Side-chain replacements in a minibinder for an Ilumatobacter hydrolase

A lone tryptophan lies among the aliphatic side chains and scattered arginines of a mostly helical site on the target, an AB hydrolase-1 domain-containing protein from Ilumatobacter. The binder has 66 residues and two helices. All structures and binding effects here are computed, and none is measured in a laboratory.

Target sequence: MPATPLTPADLDRIPAPTGPPNRAGLIGEVSTVLQPGRLLLKSPRLRSAPRGDGRIALFLPGWKAPDVSTLPIRGYLGRLGHDARSWGLGVNQGDVEAKRDEMIGIVERLAESSGRPVNLVGWSLGGVVSREIARNTPDAVHRVVTYGTPVVGGPTHTAGASTYAESELARIRALQEHLDATDPIATPITAIFTRNDSAVDWRACIDRSSTAVTMIEVGSTHVGLGIDPDVWLVVANALAE

Starting binder, the first working design: DEEEDEEDEEEDIKKLFKKYLKPLSKFLKEAAKIDLSTEEGIEKLMELLRDFLMIMSYNFYKFFQR

Folding the sequences together gives this model.
């Protein structure tokens, strides 16, 4: 389903997130199996997306996802002319603050050696890390694209909330709210979300604090976002700007 | 460019589509056996989905890399 950016009026009508999605809703993730067929059917349109100019684009996987989970979209963007790379840190263990700190150095080095800032593309929790990299080293980051990334309440409104102690959820939530209020992200962000998200309350994906955000809705499942041709097209267009 | 020849891409798409249908059929057959009213069933379904996606990721990466 083609995506159209949300207007400010659209954003005003979206309520706050209310909690993690119901676990029984994970059954809906089965429709992810339709995405490879959709990729094939939309191949001509995917091929006609704008070309890249060799800028490095780092791909950050979701929670507990290996680097291989980003291979198909990296192959596609590489074909278009982007320098699409894995973040290089293996499986995303969920240690956002530690990975942010490590990635800042990597991103700064790549921006220095290539002579220009890099792009960051993050799925779900990988988008949380990407956003924090951009907050902390904005001169090294050209653009951030996220899909299925909770930006409200930390992990509170995600399927992963139950794995955290309540005190740790409160700490993460308070820190995120503080940073968004006092040091909002200025880097251009394209934030992709789906109302069919069974892992993240989609209302937690709505970014009202960053200063240069485009919010785009697609019709995928959470797991299907990384192999959704509509997401691939949005990413390709965003990275070509 | 020979790599961007529309005729060659159409043939590759047909090959990849066949490599999609076989694992899809297997997934649907196995998923139909699962009791989705239970937590164990939901977990089994997610494992089945993960296995399907790994197969698709490898095949589709090769296609889109070219």
């Amino acid at each position: 389903m083609p995506a159209t950016p949300l207007t400010p009026a659209d954003l005003d009508r979206i309520p706050a997130p209310t909690g993690p999605p119901n676990r029984a809703g994970l059954i809906g993730e089965v429709s992810t199996v339709l995405q490879p067929g959709r990729l094939l059917l939309k191949s001509p349109r995917l091929r006609s997306a704008p070309r890249g100019d060799g800028r490095i684009a780092l791909f950050l996987p979701g929670w507990k996802a290996p680097d291989v989970s980003t291979l198909p979209i990296r192959g596609y963007l590489g074909r278009l002319g982007h320098d699409a790379r894995s973040w290089g840190l293996g499986v995303n263990q969920g240690d956002v603050e530690a990975k942010r700190d490590e990635m800042i150095g990597i991103v700064e080095r790549l921006a220095e050696s290539s002579g220009r800032p890099v792009n960051l593309v993050g799925w779900s929790l990988g988008g949380v890390v990407s956003r924090e990299i951009a907050r902390n080293t904005p001169d090294a980051v050209h653009r951030v694209v996220t899909y299925g990334t909770p930006v409200v309440g930390g992990p509170t409104h995600t399927a992963g909330a139950s794995t955290y102690a309540e005190s740790e959820l409160a700490r993460i939530r308070a820190l995120q709210e503080h940073l968004d209020a006092t040091d909002p992200i200025a880097t251009p962000i394209t934030a992709i979300f789906t109302r069919n998200d069974s892992a993240v309350d989609w209302r937690a994906c709505i970014d009202r604090s960053s200063t240069a955000v485009t919010m785009i809705e697609v019709g995928s499942t959470h797991v299907g976002l990384g192999i959704d041709p509509d997401v691939w097209l949005v990413v390709a267009n965003a990275l070509a700007e | 460019d020979e790599e961007e020849d529309e005729e060659d891409e159409e043939e590759d798409i047909k090959k990849l589509f066949k490599k999609y249908l076989k694992p899809l059929s297997k997934f649907l057959k196995e998923a139909a056996k699962i009791d989705l009213s239970t937590e164990e069933g939901i977990e089994k379904l997610m494992e089945l989905l993960r296995d399907f996606l790994m197969i698709m990721s490898y095949n589709f990466y090769k296609f889109f890399q070219r």

What happens with E4F and E43A, where binder Glu4 has no steady partner and Glu43 forms a salt bridge with target Arg23? Predicted binding is essentially unchanged, and the working design stays. Neither new residue holds a target contact, which suggests this bridge is dispensable.

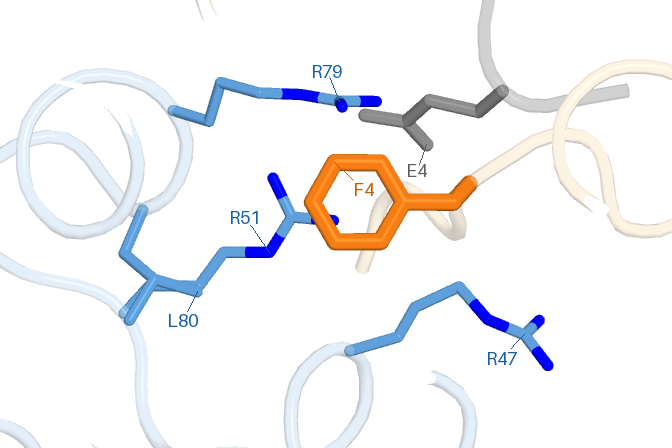
E4F, with the old side chain gray, the new one orange, and target Arg47, Arg51, Arg79 and Leu80 blue. Each close-up shows one of several predicted models, with close polar atoms joined by dashes; the text goes by what most predictions agree on, which may be fewer bonds.

How do L36P and E39D fare, given that binder loop residue Leu36 touches target Ile27 and Glu39 pairs with target Arg23? The variant ranks better and becomes the working design. Pro36 and Asp39 keep those partners, although binder Arg66 loses a backbone hydrogen bond to target Arg79. A stiffer loop or a shorter acid may help, but their effects cannot be separated.

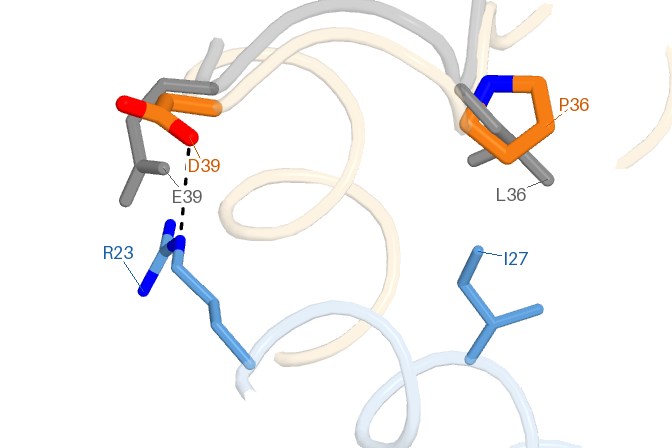
E39D and L36P beside target Arg23 and Ile27.

What follows from L49F, Y61Q and R66I, when binder Leu49 rests on target Glu29 and Thr32, Tyr61 on target Leu71, and Arg66 lies near target Arg79? Predicted binding is far weaker, and the variant is dropped. The binder cannot be reliably placed, so no contacts explain the loss.

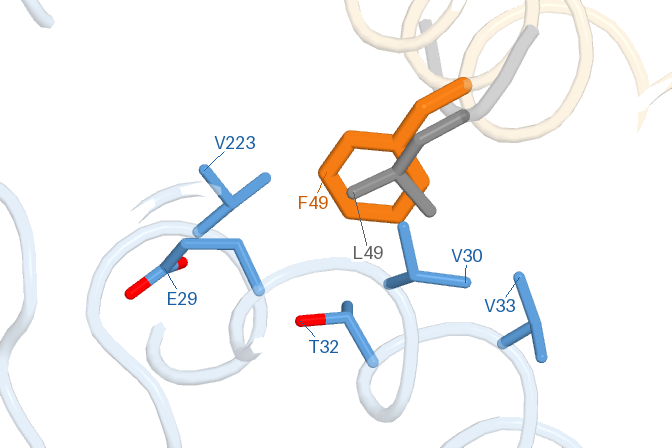
L49F among target Glu29, Thr32, Val33 and Val223.

What does Y20N do, where binder Tyr20 hydrogen-bonds to the backbone of target Val33 and lies against target Pro36 and Gly37? Predicted affinity decreases sharply, so Tyr20 stays. The binding geometry becomes uncertain. Asparagine is probably too short to reach that backbone while covering the neighboring surface as a ring can.

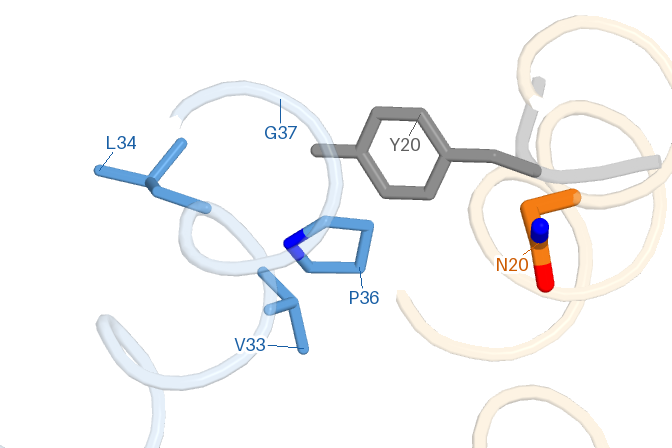
Y20N near target Val33, Leu34, Pro36 and Gly37.

How does R66K affect the binder's last residue, whose positive charge sits close to target Arg79? The modelled interaction gets stronger, and the replacement is kept. Lys66 only grazes Arg79, while binder Glu9 loses its salt bridge to target Arg47. Lysine is also positive, so any relief from repulsion likely comes from where the charge sits.

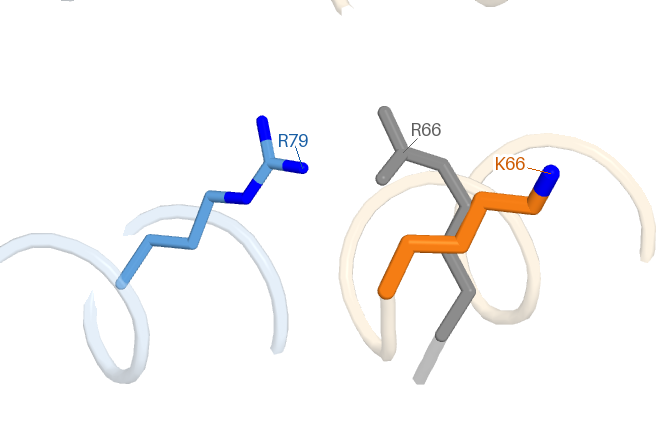
R66K beside target Arg79.

What comes of F27M and D39E, with binder Phe27 covering target Val30 and Val33, and Asp39 bridging to target Arg23? The variant ranks far worse and is set aside. Met27 touches only Val33, Glu39 keeps the bridge, and distant contacts shift. Losing the ring's broad surface may matter, as may undoing the earlier change at 39.

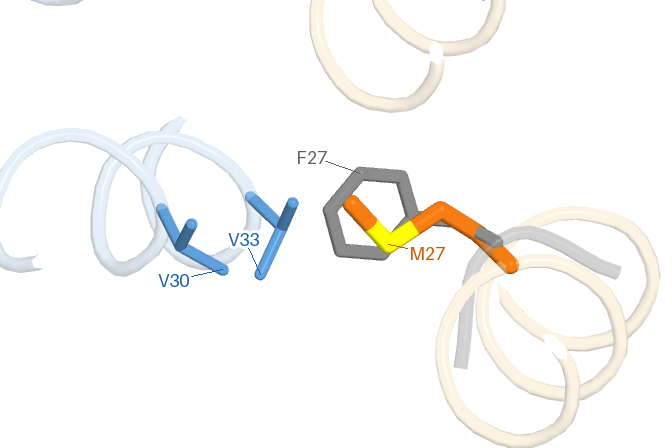
F27M next to target Val30 and Val33.

Where do E43D and F64Y lead, when binder Glu43 pairs with target Arg23 and Phe64 meets target Gly75, Tyr76, Arg79 and Trp232? Predicted affinity increases, and both enter the working design. Each keeps its partners. Binder Asp39 adds a backbone hydrogen bond to Arg23, Met46 meets target Leu26, and Glu9 regains target Arg47. A subtly improved fit is plausible, though neither replacement can be credited alone.

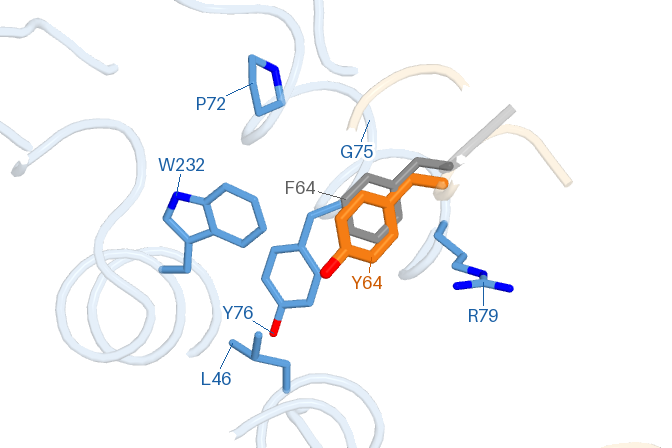
F64Y among target Gly75, Tyr76, Arg79 and Trp232.

What is the effect of D43W and Y61V, where binder Asp43 bridges to target Arg23 and Tyr61 spans target Leu71 and Gly75? The pair is strongly disfavored by the calculation and is discarded. Trp43 finds no lasting partner, Val61 reaches only Leu71, and binder Asp39 loses its backbone hydrogen bond. Since alanine is tolerated at 43 earlier, tryptophan's bulk or valine's short reach seems a likelier cause than the missing bridge.

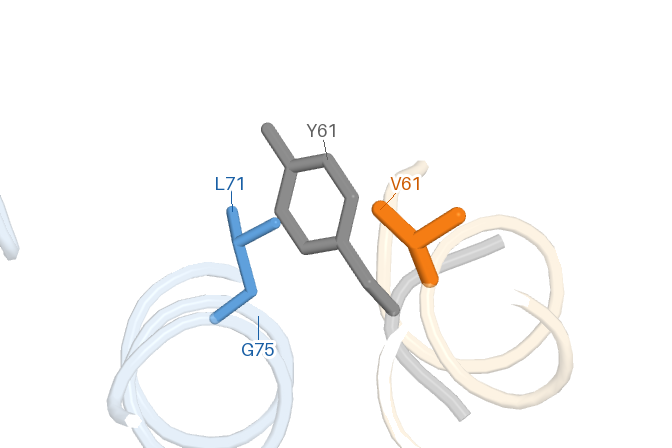
Y61V beside target Leu71 and Gly75.

How do Y20I and L49Y fare, with binder Tyr20 contacting target Val33, Pro36 and Gly37, and Leu49 contacting target Glu29 and Thr32? The modelled interaction gets much weaker, and neither is kept. No dependable arrangement of the complex emerges. Isoleucine lacks tyrosine's hydroxyl and a ring at 49 may crowd the site, but both explanations are inferences.

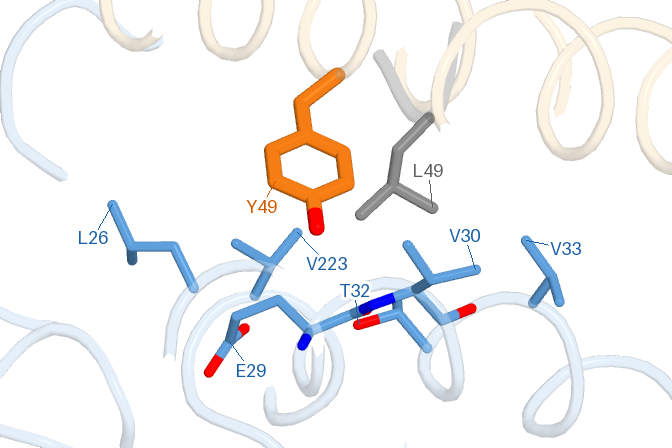
L49Y among target Leu26, Glu29, Thr32 and Val223.

What do F27Y, L45F and Y61N bring, when binder Phe27 touches target Val30 and Val33, Leu45 touches Val30, and Tyr61 touches target Leu71 and Gly75? Predicted binding is weaker, so the working design stands. Tyr27 keeps both valines, Phe45 moves to target Ile27, Asn61 retains only Leu71, and binder Met46 leaves target Leu26. Disturbed nonpolar packing may be responsible.

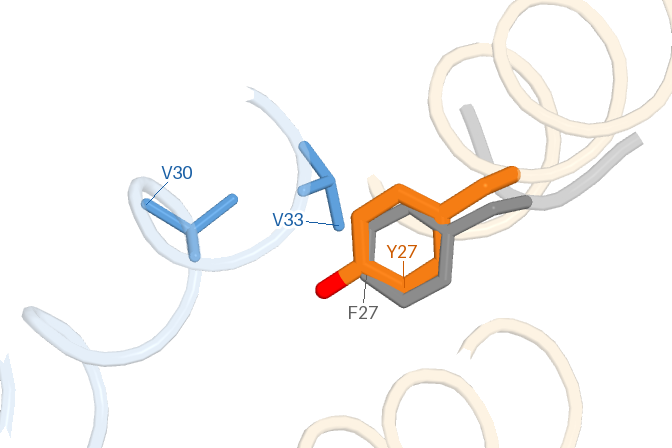
F27Y with target Val30 and Val33.

What results from D1G, F60L and Y64F, where binder Asp1 has no steady contact, Phe60 meets target Pro36, Leu39, Leu40 and Pro72, and Tyr64 meets target Gly75, Tyr76, Arg79 and Trp232? The variant is favored by the calculation and carried forward. Leu60 trades Leu40 for target Ile227. Phe64 keeps Tyr76 and Trp232 and now reaches target Leu39, Ser43 and Leu46. Binder Gln65 gains Gly75, and Lys66 makes a backbone hydrogen bond to Arg79. The smaller leucine may let the helix end settle differently, though its effect is not isolated.

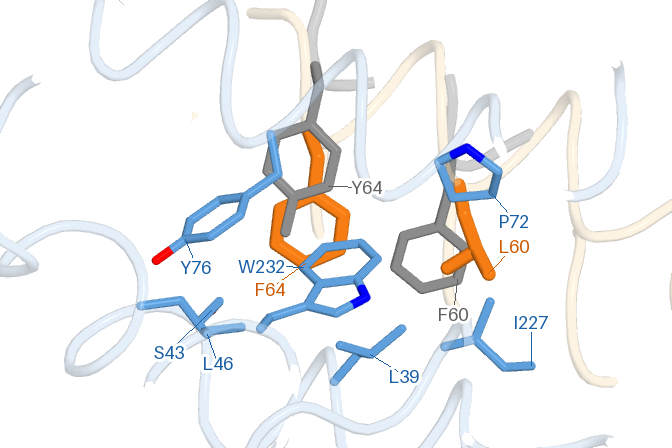
Y64F and F60L among target Leu39, Leu46, Tyr76, Ile227 and Trp232.

How do M46L and Q65M compare, given that binder Met46 lies on target Leu26 and Glu29, and Gln65 on target Gly75? The variant ranks about the same and is not adopted. Binder Leu46 keeps only Leu26 and Met65 still meets Gly75, suggesting some latitude at both positions.

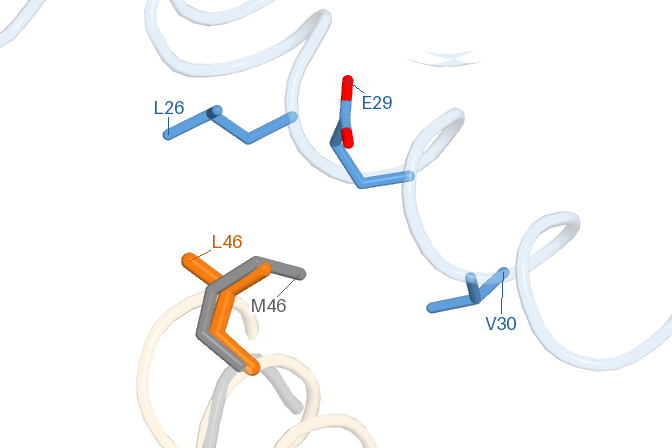
M46L near target Leu26, Glu29 and Val30.

What happens with E9F and Q65S, where binder Glu9 bridges to target Arg47 and Gln65 touches target Gly75? Predicted affinity holds roughly level, leaving the working design in place. Phe9 lies against target Ser43 and Arg47, and Ser65 keeps Gly75. New packing may offset the lost charge pair.

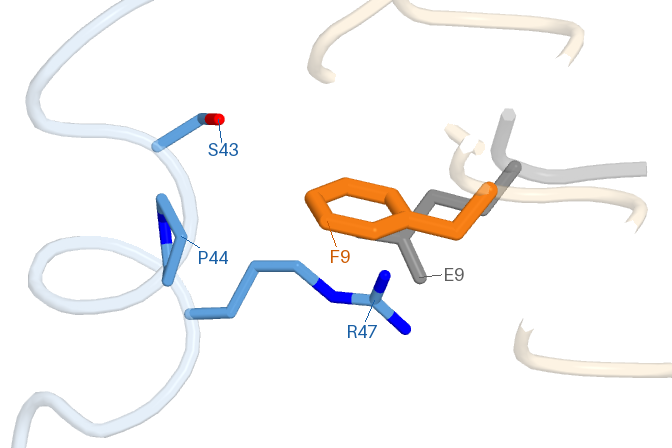
E9F beside target Ser43, Pro44 and Arg47.

Where do L24W and L49N lead, when binder Leu24 touches target Val33 and Leu49 sits against target Glu29, Thr32 and Val223? Predicted binding is much weaker, and both leucines stay. Trp24 still meets Val33, Asn49 exchanges the leucine's packing for a hydrogen bond to the Glu29 backbone, and binder Leu60 leaves target Ile227. That bond may be poor compensation for lost nonpolar contact, though tryptophan's bulk could also contribute.

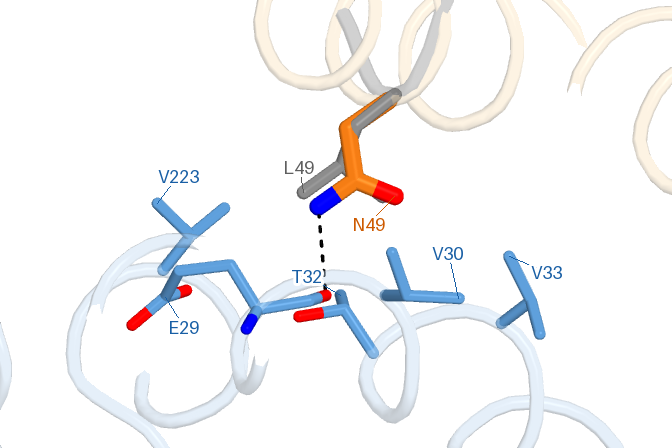
L49N among target Glu29, Thr32, Val33 and Val223.

What does E9F do alone, replacing the binder glutamate paired with target Arg47? The modelled interaction hardly changes, and Glu9 stays. The ring again meets target Ser43 and Arg47, so packing and a salt bridge appear about equally useful here.

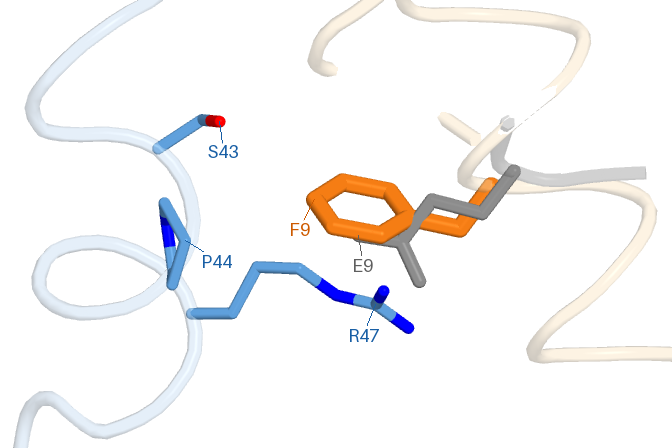
E9F near target Ser43, Pro44 and Arg47.

What comes of F27Y and L49W, with binder Phe27 on target Val30 and Val33, and Leu49 on target Glu29, Thr32 and Val223? The variant ranks far worse and is not kept. Tyr27 holds only Val33, Trp49 shifts to target Leu26, Glu29 and Val30, and binder Leu45 loses Val30. The large ring may displace its neighbors from that valine, although the two replacements cannot be judged separately.

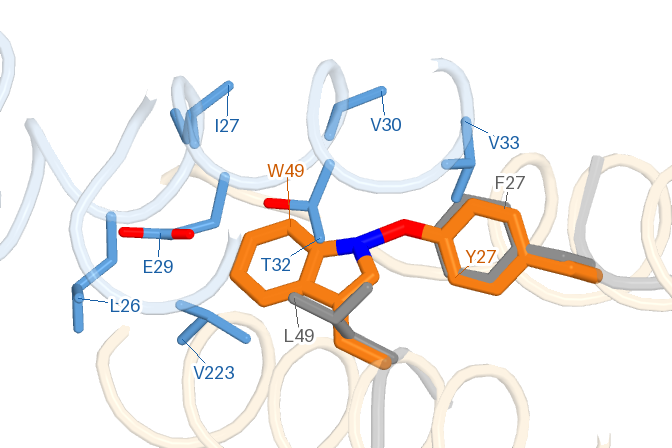
L49W and F27Y among target Leu26, Glu29, Val30, Val33 and Val223.

The best design overall carries D1G, L36P, E39D, E43D, F60L and R66K, with position 64 back at phenylalanine. It ranks far better than the start, and its interface is predicted with confidence.

Final binder: GEEEDEEDEEEDIKKLFKKYLKPLSKFLKEAAKIDPSTDEGIDKLMELLRDFLMIMSYNLYKFFQK

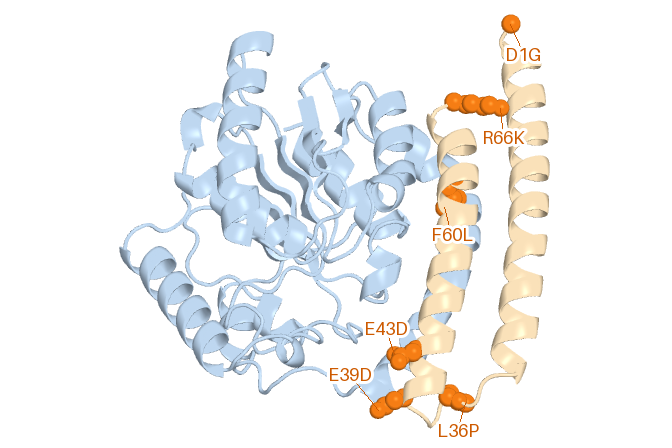
The final complex, with the target pale blue, the binder pale orange, and side chains that differ from the start as orange spheres.

The predictions favor a largely nonpolar binder face with charged edges. On the first helix, they favor Tyr20, which hydrogen-bonds to the backbone of target Val33, and Phe27 across target Val30 and Val33. On the second, they favor medium aliphatic side chains at 49 and 60, tyrosine at 61 over target Leu71 and Gly75, and an aromatic ring at 64 against target Tyr76 and Trp232. At the edges, they favor proline in the loop at 36, aspartates at 39 and 43 near target Arg23, and lysine over arginine at 66, while binder positions 9, 46 and 65 allow some variety. They disfavor variants that remove Tyr20, alter Phe27, shorten Tyr61, or put a ring or a small polar group at 49. Among these gains and losses, only Y20N and R66K are tested alone, so the other preferences are inferred from combinations.